# Substitutions in a minibinder for a MEDS domain-containing protein

Our target was the MEDS domain-containing protein from *Mycolicibacter nonchromogenicus*.

Target sequence: MAERYAAAAVAAVADGFSGLRIVVDVTPVVRTPAQRDAQAALEFLGDRRISTLPVAAMCGYNVAELGDAAAGLVCLHPAAGPSSLPFQLYAQPAGRNAIALAGNLDAAGEPLLLTTLQRILPLLRHDTLEIDARELEFVGHRQLCLLDHCCAAHGRKALLRSDQAVVHRLVNLLGLANVRVETTPCRL

Starting minibinder: MSDEAFVIAAPYPREDLDSESPEAYLARVERIAERHGLDLLFALYRNRGFYPDLDDVERVIERMRRR

Here is the predicted structure of the unmutated complex.
């Protein structure tokens, strides 16, 4: 997706436009589990890539056809709607394996969390996953254990960036081998 | 039923960046989907404050309904 549209965006700028606008009905190409896994990789990696291009893109999914499976694709982006998704987990434009985590990690969203981690952890190039958790509202102990387990299974370590004292205490109390927490460094 | 994604890709004019928040934009998109009687989810890729044209969004939504 990103590479095809990069050329069109360059052409638009050369013709005196500000860039390229894209709207996609993704439903026809995500009807099977294998198709959804493939699309999730494209959307996760594509979000980082598109952030450097003069492109405005939106994907649409028909819930009547896809049911709960649509959430696993939509949660990979920083903005989704109409949304009461449990959480969003998406690529950041900078840093090694940098991702952002927003919303609530609780029992209701645990199947989505497991699916999402299984999809994105193999895509990472480095062993440490830096997670910007400044927009994380809540995380439960079982969901931290799930993150730790998934990291172990994929040879990863997670570094959570959070200023919430309860998150720090919870991670420390659980004694997780593959999950650390640090405060958010000041950035200009 | 098509086995290909339906895409509208169009250049956008040289104008000031849109001051509308992603949440406000998506609320407008949702109202269009509701007028067409569809249960849809949308994901907006990270961008620099400009958005797909709502006329193009409506054409995509109409295509989704007719399929």
């Amino acid at each position: 997706m990103a590479e095809r549209y990069a050329a069109a965006a360059v052409a638009a700028v050369a013709d005196g436009f500000s860039g390229l606008r894209i709207v996609v009905d993704v439903t026809p190409v995500v009807r099977t589990p294998a198709q959804r896994d493939a699309q999730a990789a494209l959307e996760f990696l594509g979000d980082r890539r598109i952030s450097t291009l003069p492109v405005a893109a939106m994907c649409g999914y028909n819930v009547a056809e896809l049911g709960d499976a649509a959430a696993g694709l939509v949660c990979l982006h920083p903005a989704a709607g109409p949304s009461s998704l449990p959480f969003q987990l998406y690529a950041q434009p900078a840093g090694r394996n940098a991702i952002a985590l927003a919303g609530n990690l609780d029992a209701a969203g645990e199947p989505l969390l497991l699916t999402t981690l299984q999809r994105i952890l193999p895509l990472l190039r480095h062993d440490t996953l830096e997670i910007d958790a400044r927009e994380l509202e809540f995380v439960g102990h079982r969901q931290l254990c799930l993150l730790d387990h998934c990291c172990a299974a994929h040879g990863r370590k997670a570094l959570l960036r959070s200023d919430q004292a309860v998150v720090h205490r919870l991670v420390n109390l659980l004694g997780l081998a593959n999950v650390r927490v640090e405060t958010t460094p000041c950035r200009l | 039923m098509s086995d290909e994604a339906f895409v509208i890709a169009a250049p956008y004019p040289r104008e000031d960046l849109d001051s509308e928040s992603p949440e406000a934009y998506l609320a407008r998109v949702e109202r269009i989907a509701e007028r067409h009687g569809l249960d849809l989810l949308f994901a907006l890729y990270r961008n620099r404050g400009f958005y797909p044209d709502l006329d193009d969004v409506e054409r995509v939504i109409e295509r989704m309904r007719r399929r």

Every structure and binding effect here was computed rather than measured, and the predictions could be mistaken.

## Tyr25→Ser + Asp53→Asn

We begin with Tyr25→Ser + Asp53→Asn, which left predicted binding about the same. In the binder's first helix, Tyr25 had rested against the target's Met58, and serine made no lasting contact. In a binder loop, Asn53 still touched the target's Arg21 but lacked aspartate's salt bridge. Apparently neither lost interaction was essential, and the starting design remained the current lead.

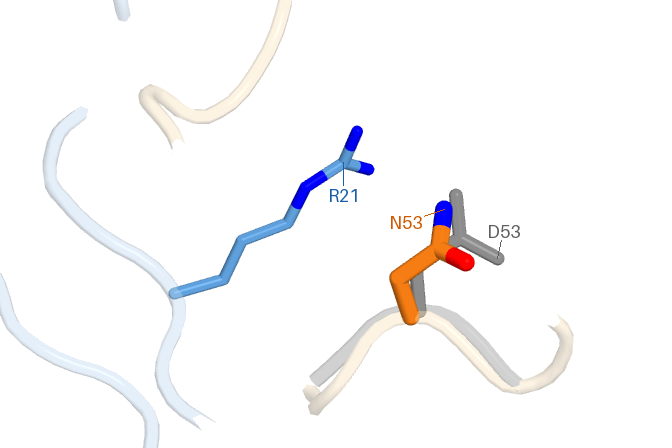
Binder Asp53→Asn beside target Arg21, with the old side chain gray, the new one orange and target residues blue. These views use one predicted model apiece and draw its polar contacts as dashes; a bond that most other predictions lack is treated as absent in the text.

## Phe6→Met + Pro11→Leu

Here's the story with Phe6→Met + Pro11→Leu: it was predicted to bind about as well as the current lead, and was not kept. Both positions lay in the binder's first strand. Met6 preserved the backbone hydrogen bond to the target's Asp25, and Leu11 leaned on the target's Phe17 as proline had. Both replacements were nonpolar, and plausibly did the same jobs.

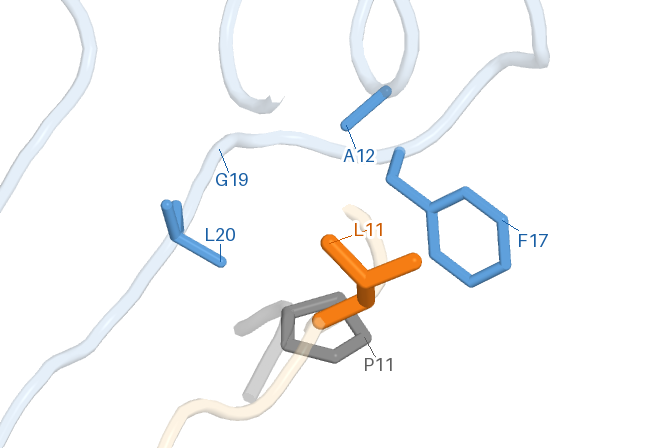
Binder Pro11→Leu with target Ala12, Phe17, Gly19 and Leu20.

## Phe6→Tyr + Leu40→Lys

Evaluating Phe6→Tyr + Leu40→Lys suggested far poorer binding, and the pair was dropped. Binder Phe6 had bonded through its backbone to the target's Asp25, while Leu40, in the binder's second strand, had lain against the target's Asn62. The variant could not be placed reliably on the target, so we had no new contacts to read. Either the added hydroxyl or the added charge could have been responsible.

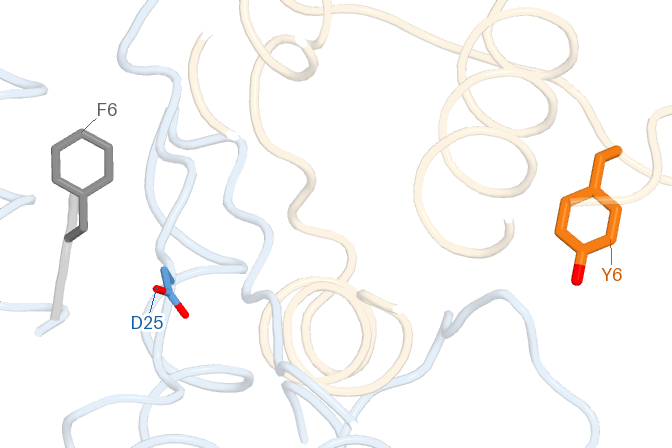
Binder Phe6→Tyr near target Asp25, with the variant laid onto the earlier design's pose.

## Pro13→Met + Leu40→Asp

The modeling suggested that Pro13→Met + Leu40→Asp greatly loosened binding relative to the current lead, which stayed in place. Pro13, in a binder loop, had only grazed the target's Phe17 and Arg21. Again, no trustworthy arrangement emerged. Notice that both this trial and the previous one put a charge at binder position 40, with opposite signs. We might infer a need for a hydrophobic residue beside the target's Asn62, although neither trial changed Leu40 alone.

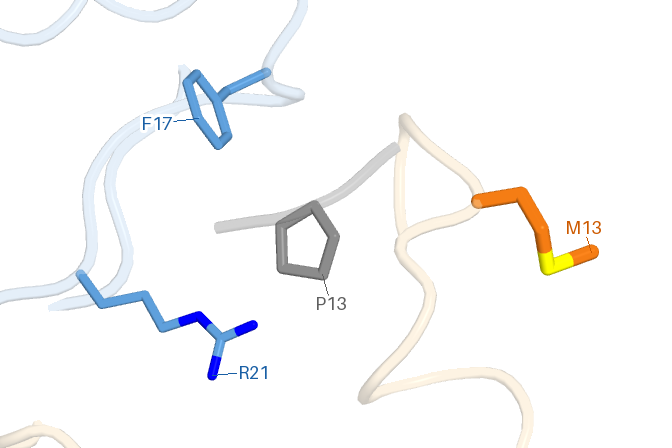
Binder Pro13→Met near target Phe17 and Arg21, with the variant laid onto the earlier design's pose.

## Asp39→Val

Asp39→Val made the binder a worse predicted partner, and was set aside. In the loop entering the binder's second strand, valine retained both the backbone hydrogen bond and the packing with the target's Val63. Elsewhere, binder Glu30 lost touch with the target's Pro82. The local contacts did not explain the decline.

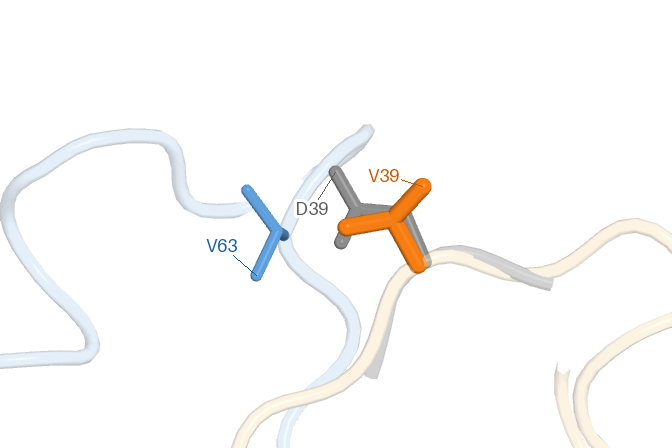
Binder Asp39→Val beside target Val63.

## Tyr45→Ile

As for Tyr45→Ile, the variant was expected to bind about the same, so tyrosine stayed. Just beyond the binder's second strand, isoleucine touched the target's Asp47, Ile50 and His77, as tyrosine had, and kept the backbone hydrogen bond to the target's Ala57. Hydrophobic bulk seemed sufficient here, even without a ring or hydroxyl.

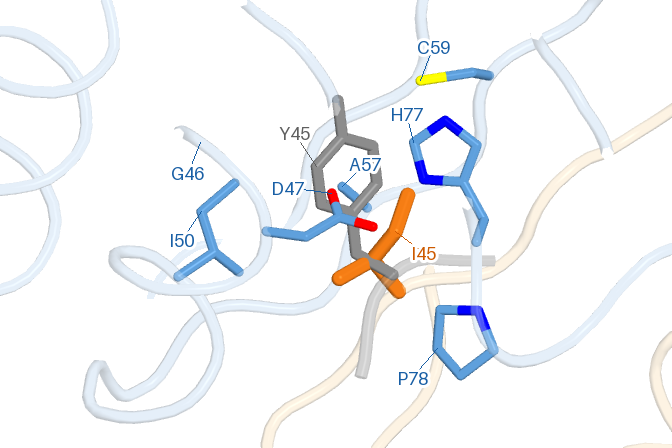
Binder Tyr45→Ile among target Gly46, Asp47, Ile50, Ala57, Cys59, His77 and Pro78.

## Leu44→Gly + Arg46→Asn

The calculation for Leu44→Gly + Arg46→Asn pointed to poorer binding, and neither was kept. At the end of the binder's second strand, glycine held the backbone hydrogen bond to the target's Ala79 but gave up leucine's packing against it. In the following loop, Arg46 had lacked a consistent partner, and asparagine merely brushed the target's Val55 and Ala56. Lost packing and a floppier strand would be a reasonable explanation, but the two effects were not separated.

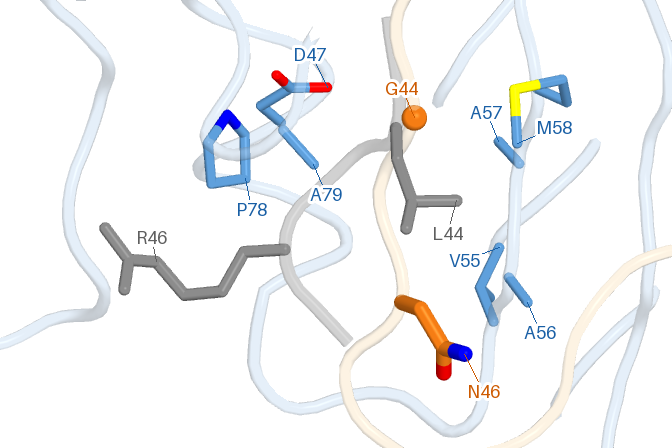
Binder Leu44→Gly + Arg46→Asn with target Asp47, Val55, Ala56, Ala57, Met58, Pro78 and Ala79.

## Ala43→Ser

In the modeled complex, Ala43→Ser left binding essentially unchanged, and the current lead stood. This residue in the binder's second strand kept its backbone hydrogen bond to the target's Cys59 and its contact with His77, and now also reached the target's Val74. There seemed to be room for a hydroxyl, but it found no hydrogen-bond partner on the target.

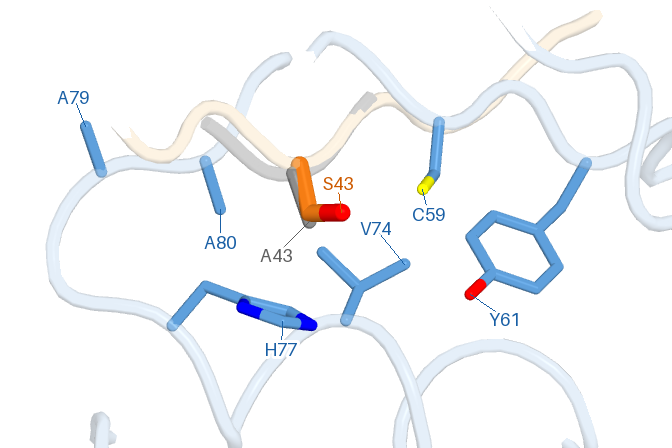
Binder Ala43→Ser with target Cys59, Tyr61, Val74, His77, Ala79 and Ala80.

## Ile8→Val + Tyr12→Met

Ile8→Val + Tyr12→Met made the design bind better in the prediction, and this variant became the current lead. Both sat in the binder's first strand. Val8 kept the backbone hydrogen bond to the target's Val23. Met12 preserved the backbone bonds to the target's Ser18 and Gly19, and packed against Gly19 in addition to Ser18 and Arg21. Flexible methionine may have followed that surface more closely than a rigid ring, though valine could equally have contributed.

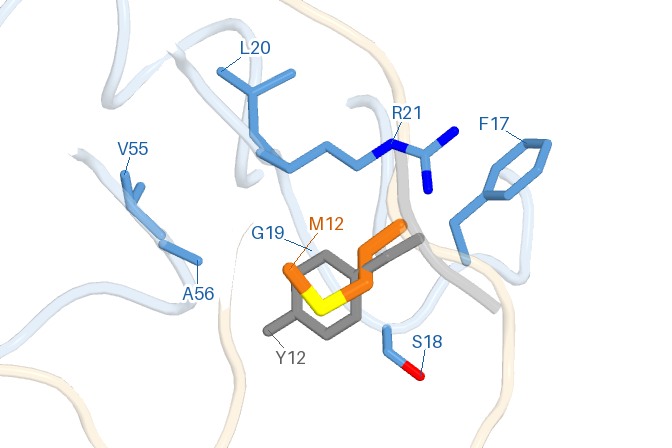
Binder Tyr12→Met with target Phe17, Ser18, Gly19, Leu20, Arg21, Val55 and Ala56.

## Ala10→Ser

And here's what happened with Ala10→Ser: it was predicted to bind better, and joined Val8 and Met12 in the current lead. In the binder's first strand, alanine had touched the target's Arg21 and bonded to it backbone to backbone. Serine kept that bond and added another through its side chain, while the backbone of binder Pro11 also gained a hydrogen bond to Arg21. Unlike the serine at binder position 43, this one found a polar partner, which probably explains the gain.

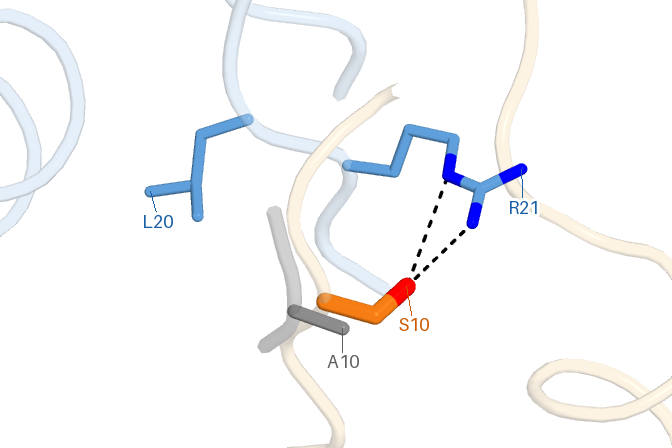
Binder Ala10→Ser beside target Leu20 and Arg21.

## Glu4→Thr + Leu41→Lys

Assessing Glu4→Thr + Leu41→Lys suggested little change in binding, so we moved on without them. Binder position 4, in the opening loop, only skimmed the target's Pro28 and Val29 with either residue. In the binder's second strand, Lys41 kept the backbone bond to the target's Tyr61 and the packing on Val63 and Val74, though not on Ser83. Lysine's long hydrocarbon stem presumably stood in for leucine.

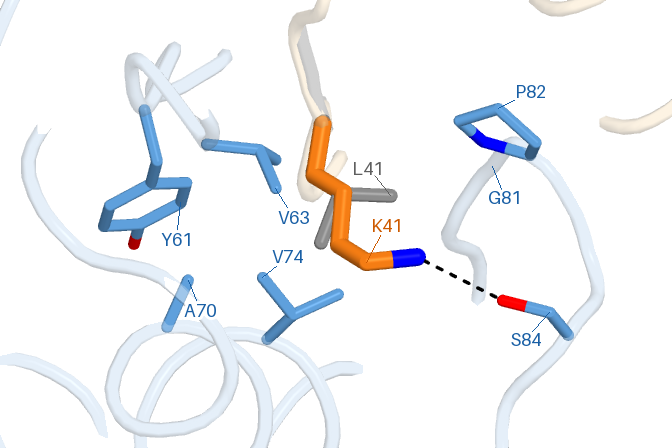
Binder Leu41→Lys with target Tyr61, Val63, Ala70, Val74, Gly81, Pro82 and Ser84.

## Phe6→Val + Glu15→Gln

The model indicated that Phe6→Val + Glu15→Gln bound much like the current lead, which was retained. Binder Val6 maintained the backbone hydrogen bond to the target's Asp25, and loop position 15 remained at the fringe of the target's Ser18. As with methionine earlier, position 6 appeared to contribute through its backbone, with no need for an aromatic ring.

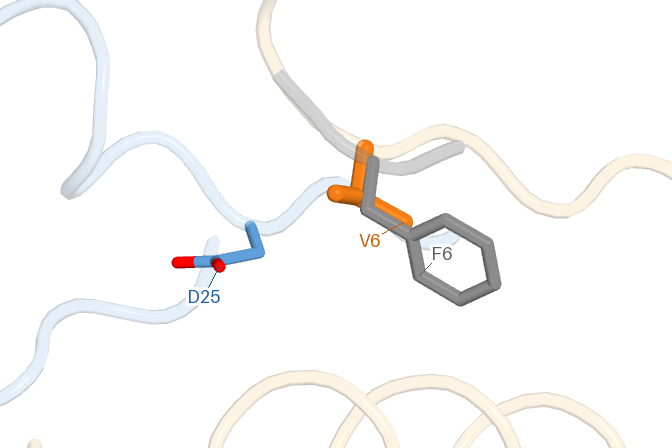
Binder Phe6→Val beside target Asp25.

## Arg48→His + Arg67→His

Arg48→His + Arg67→His made no real difference to predicted binding, and was not carried forward. In a binder loop, His48 reproduced arginine's hydrogen bonds to the backbone of the target's Ser51 and Leu53, and added packing on Ser51 and Thr52. At the binder's tail, His67 gave up a salt bridge to the target's Asp25 and contact with Pro28, but also removed a positive charge near the target's Arg31. Those effects may have canceled.

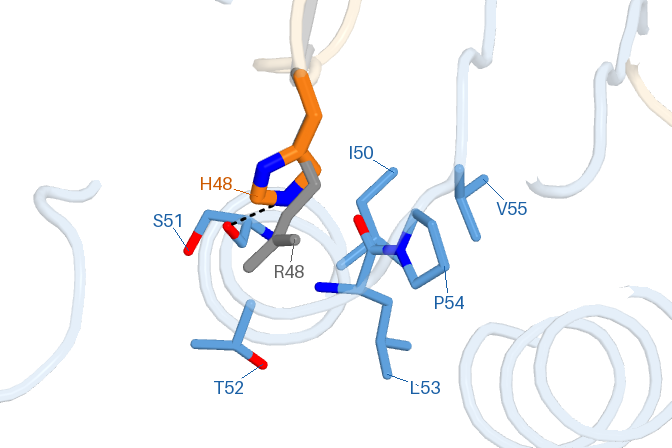
Binder Arg48→His with target Ile50, Ser51, Thr52, Leu53, Pro54 and Val55.

## Pro52→Glu

With Pro52→Glu, the upshot was weaker predicted binding, so proline stayed. From its binder loop, proline had nestled against the target's Val23, Ala56 and Ala57, whereas glutamate made no sustained contact. The target's Arg21 also lost its recently gained hydrogen bonds with binder Ser10 and Pro11. A flexible, charged side chain was probably ill suited to this nonpolar patch.

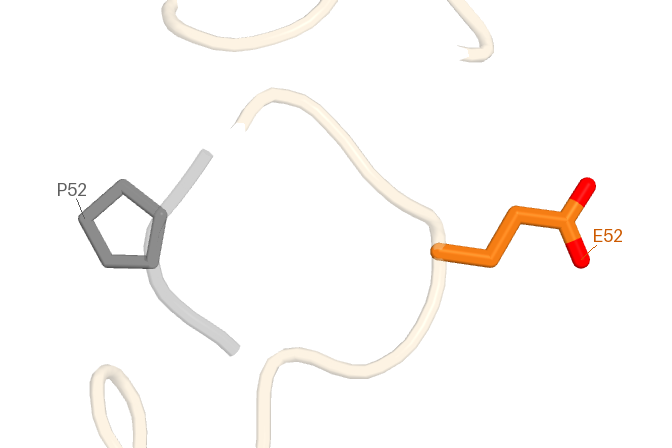
Binder Pro52→Glu, with the old binder laid onto the new pose and no target residue close enough to be drawn.

## Asp53→Trp

Modeling Asp53→Trp suggested poorer binding, and it was left behind. Both residues at this binder loop position touched the target's Arg21. With tryptophan, however, Arg21 lost the extra hydrogen bonds to binder Ser10 and Pro11, while gaining one to the backbone of binder Tyr51. Since asparagine had been tolerated in an earlier pair, the likelier problem was bulk displacing the arginine rather than loss of charge.

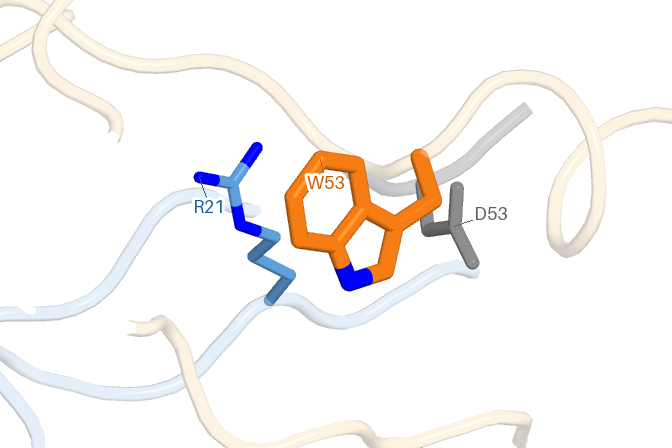
Binder Asp53→Trp beside target Arg21.

## The resulting design and what the target wants

The best design overall carried Ile8→Val + Ala10→Ser + Tyr12→Met. It was predicted to bind far better than the starting design, with a confidently modeled interface.

Final minibinder: MSDEAFVVASPMPREDLDSESPEAYLARVERIAERHGLDLLFALYRNRGFYPDLDDVERVIERMRRR

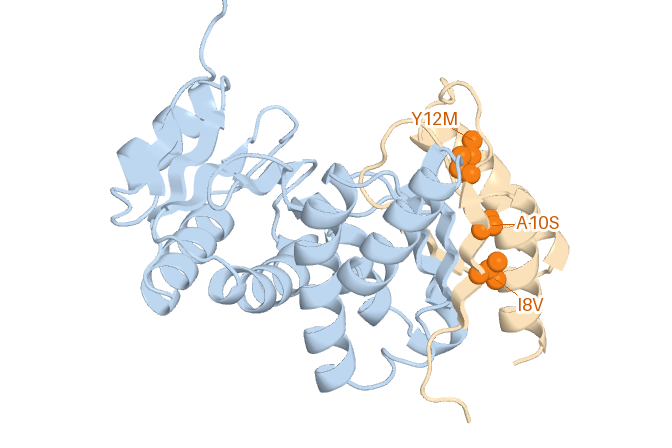
The whole final complex, with the target pale blue, the binder pale orange and side chains that differ from the start as orange spheres.

So what did the predictions favor? The foundation was backbone pairing along two binder strands. Binder positions 6, 8, 10 and 12 followed the target from Asp25 back to Ser18. Binder positions 39, 41, 43 and 45 paired with the target's Val63, Tyr61, Cys59 and Ala57, while positions 42 and 44 bonded to its Gly81 and Ala79.

Around the target's Arg21, the predictions favored a small hydrogen-bonding serine at binder position 10, methionine at 12 together with valine at 8, and a modest polar residue at 53. They also favored keeping binder Pro52 against the target's nonpolar patch, along with Asp39 and, less certainly, Leu40 and Leu44. Binder positions 6, 11 and 45 accepted other hydrophobic side chains, 41 accepted lysine, and 43 accepted alanine or serine.

The predictions argued against glutamate at binder position 52, tryptophan at 53 and valine at 39. On the evidence of paired substitutions only, they also warned against a charge at 40 and glycine at 44.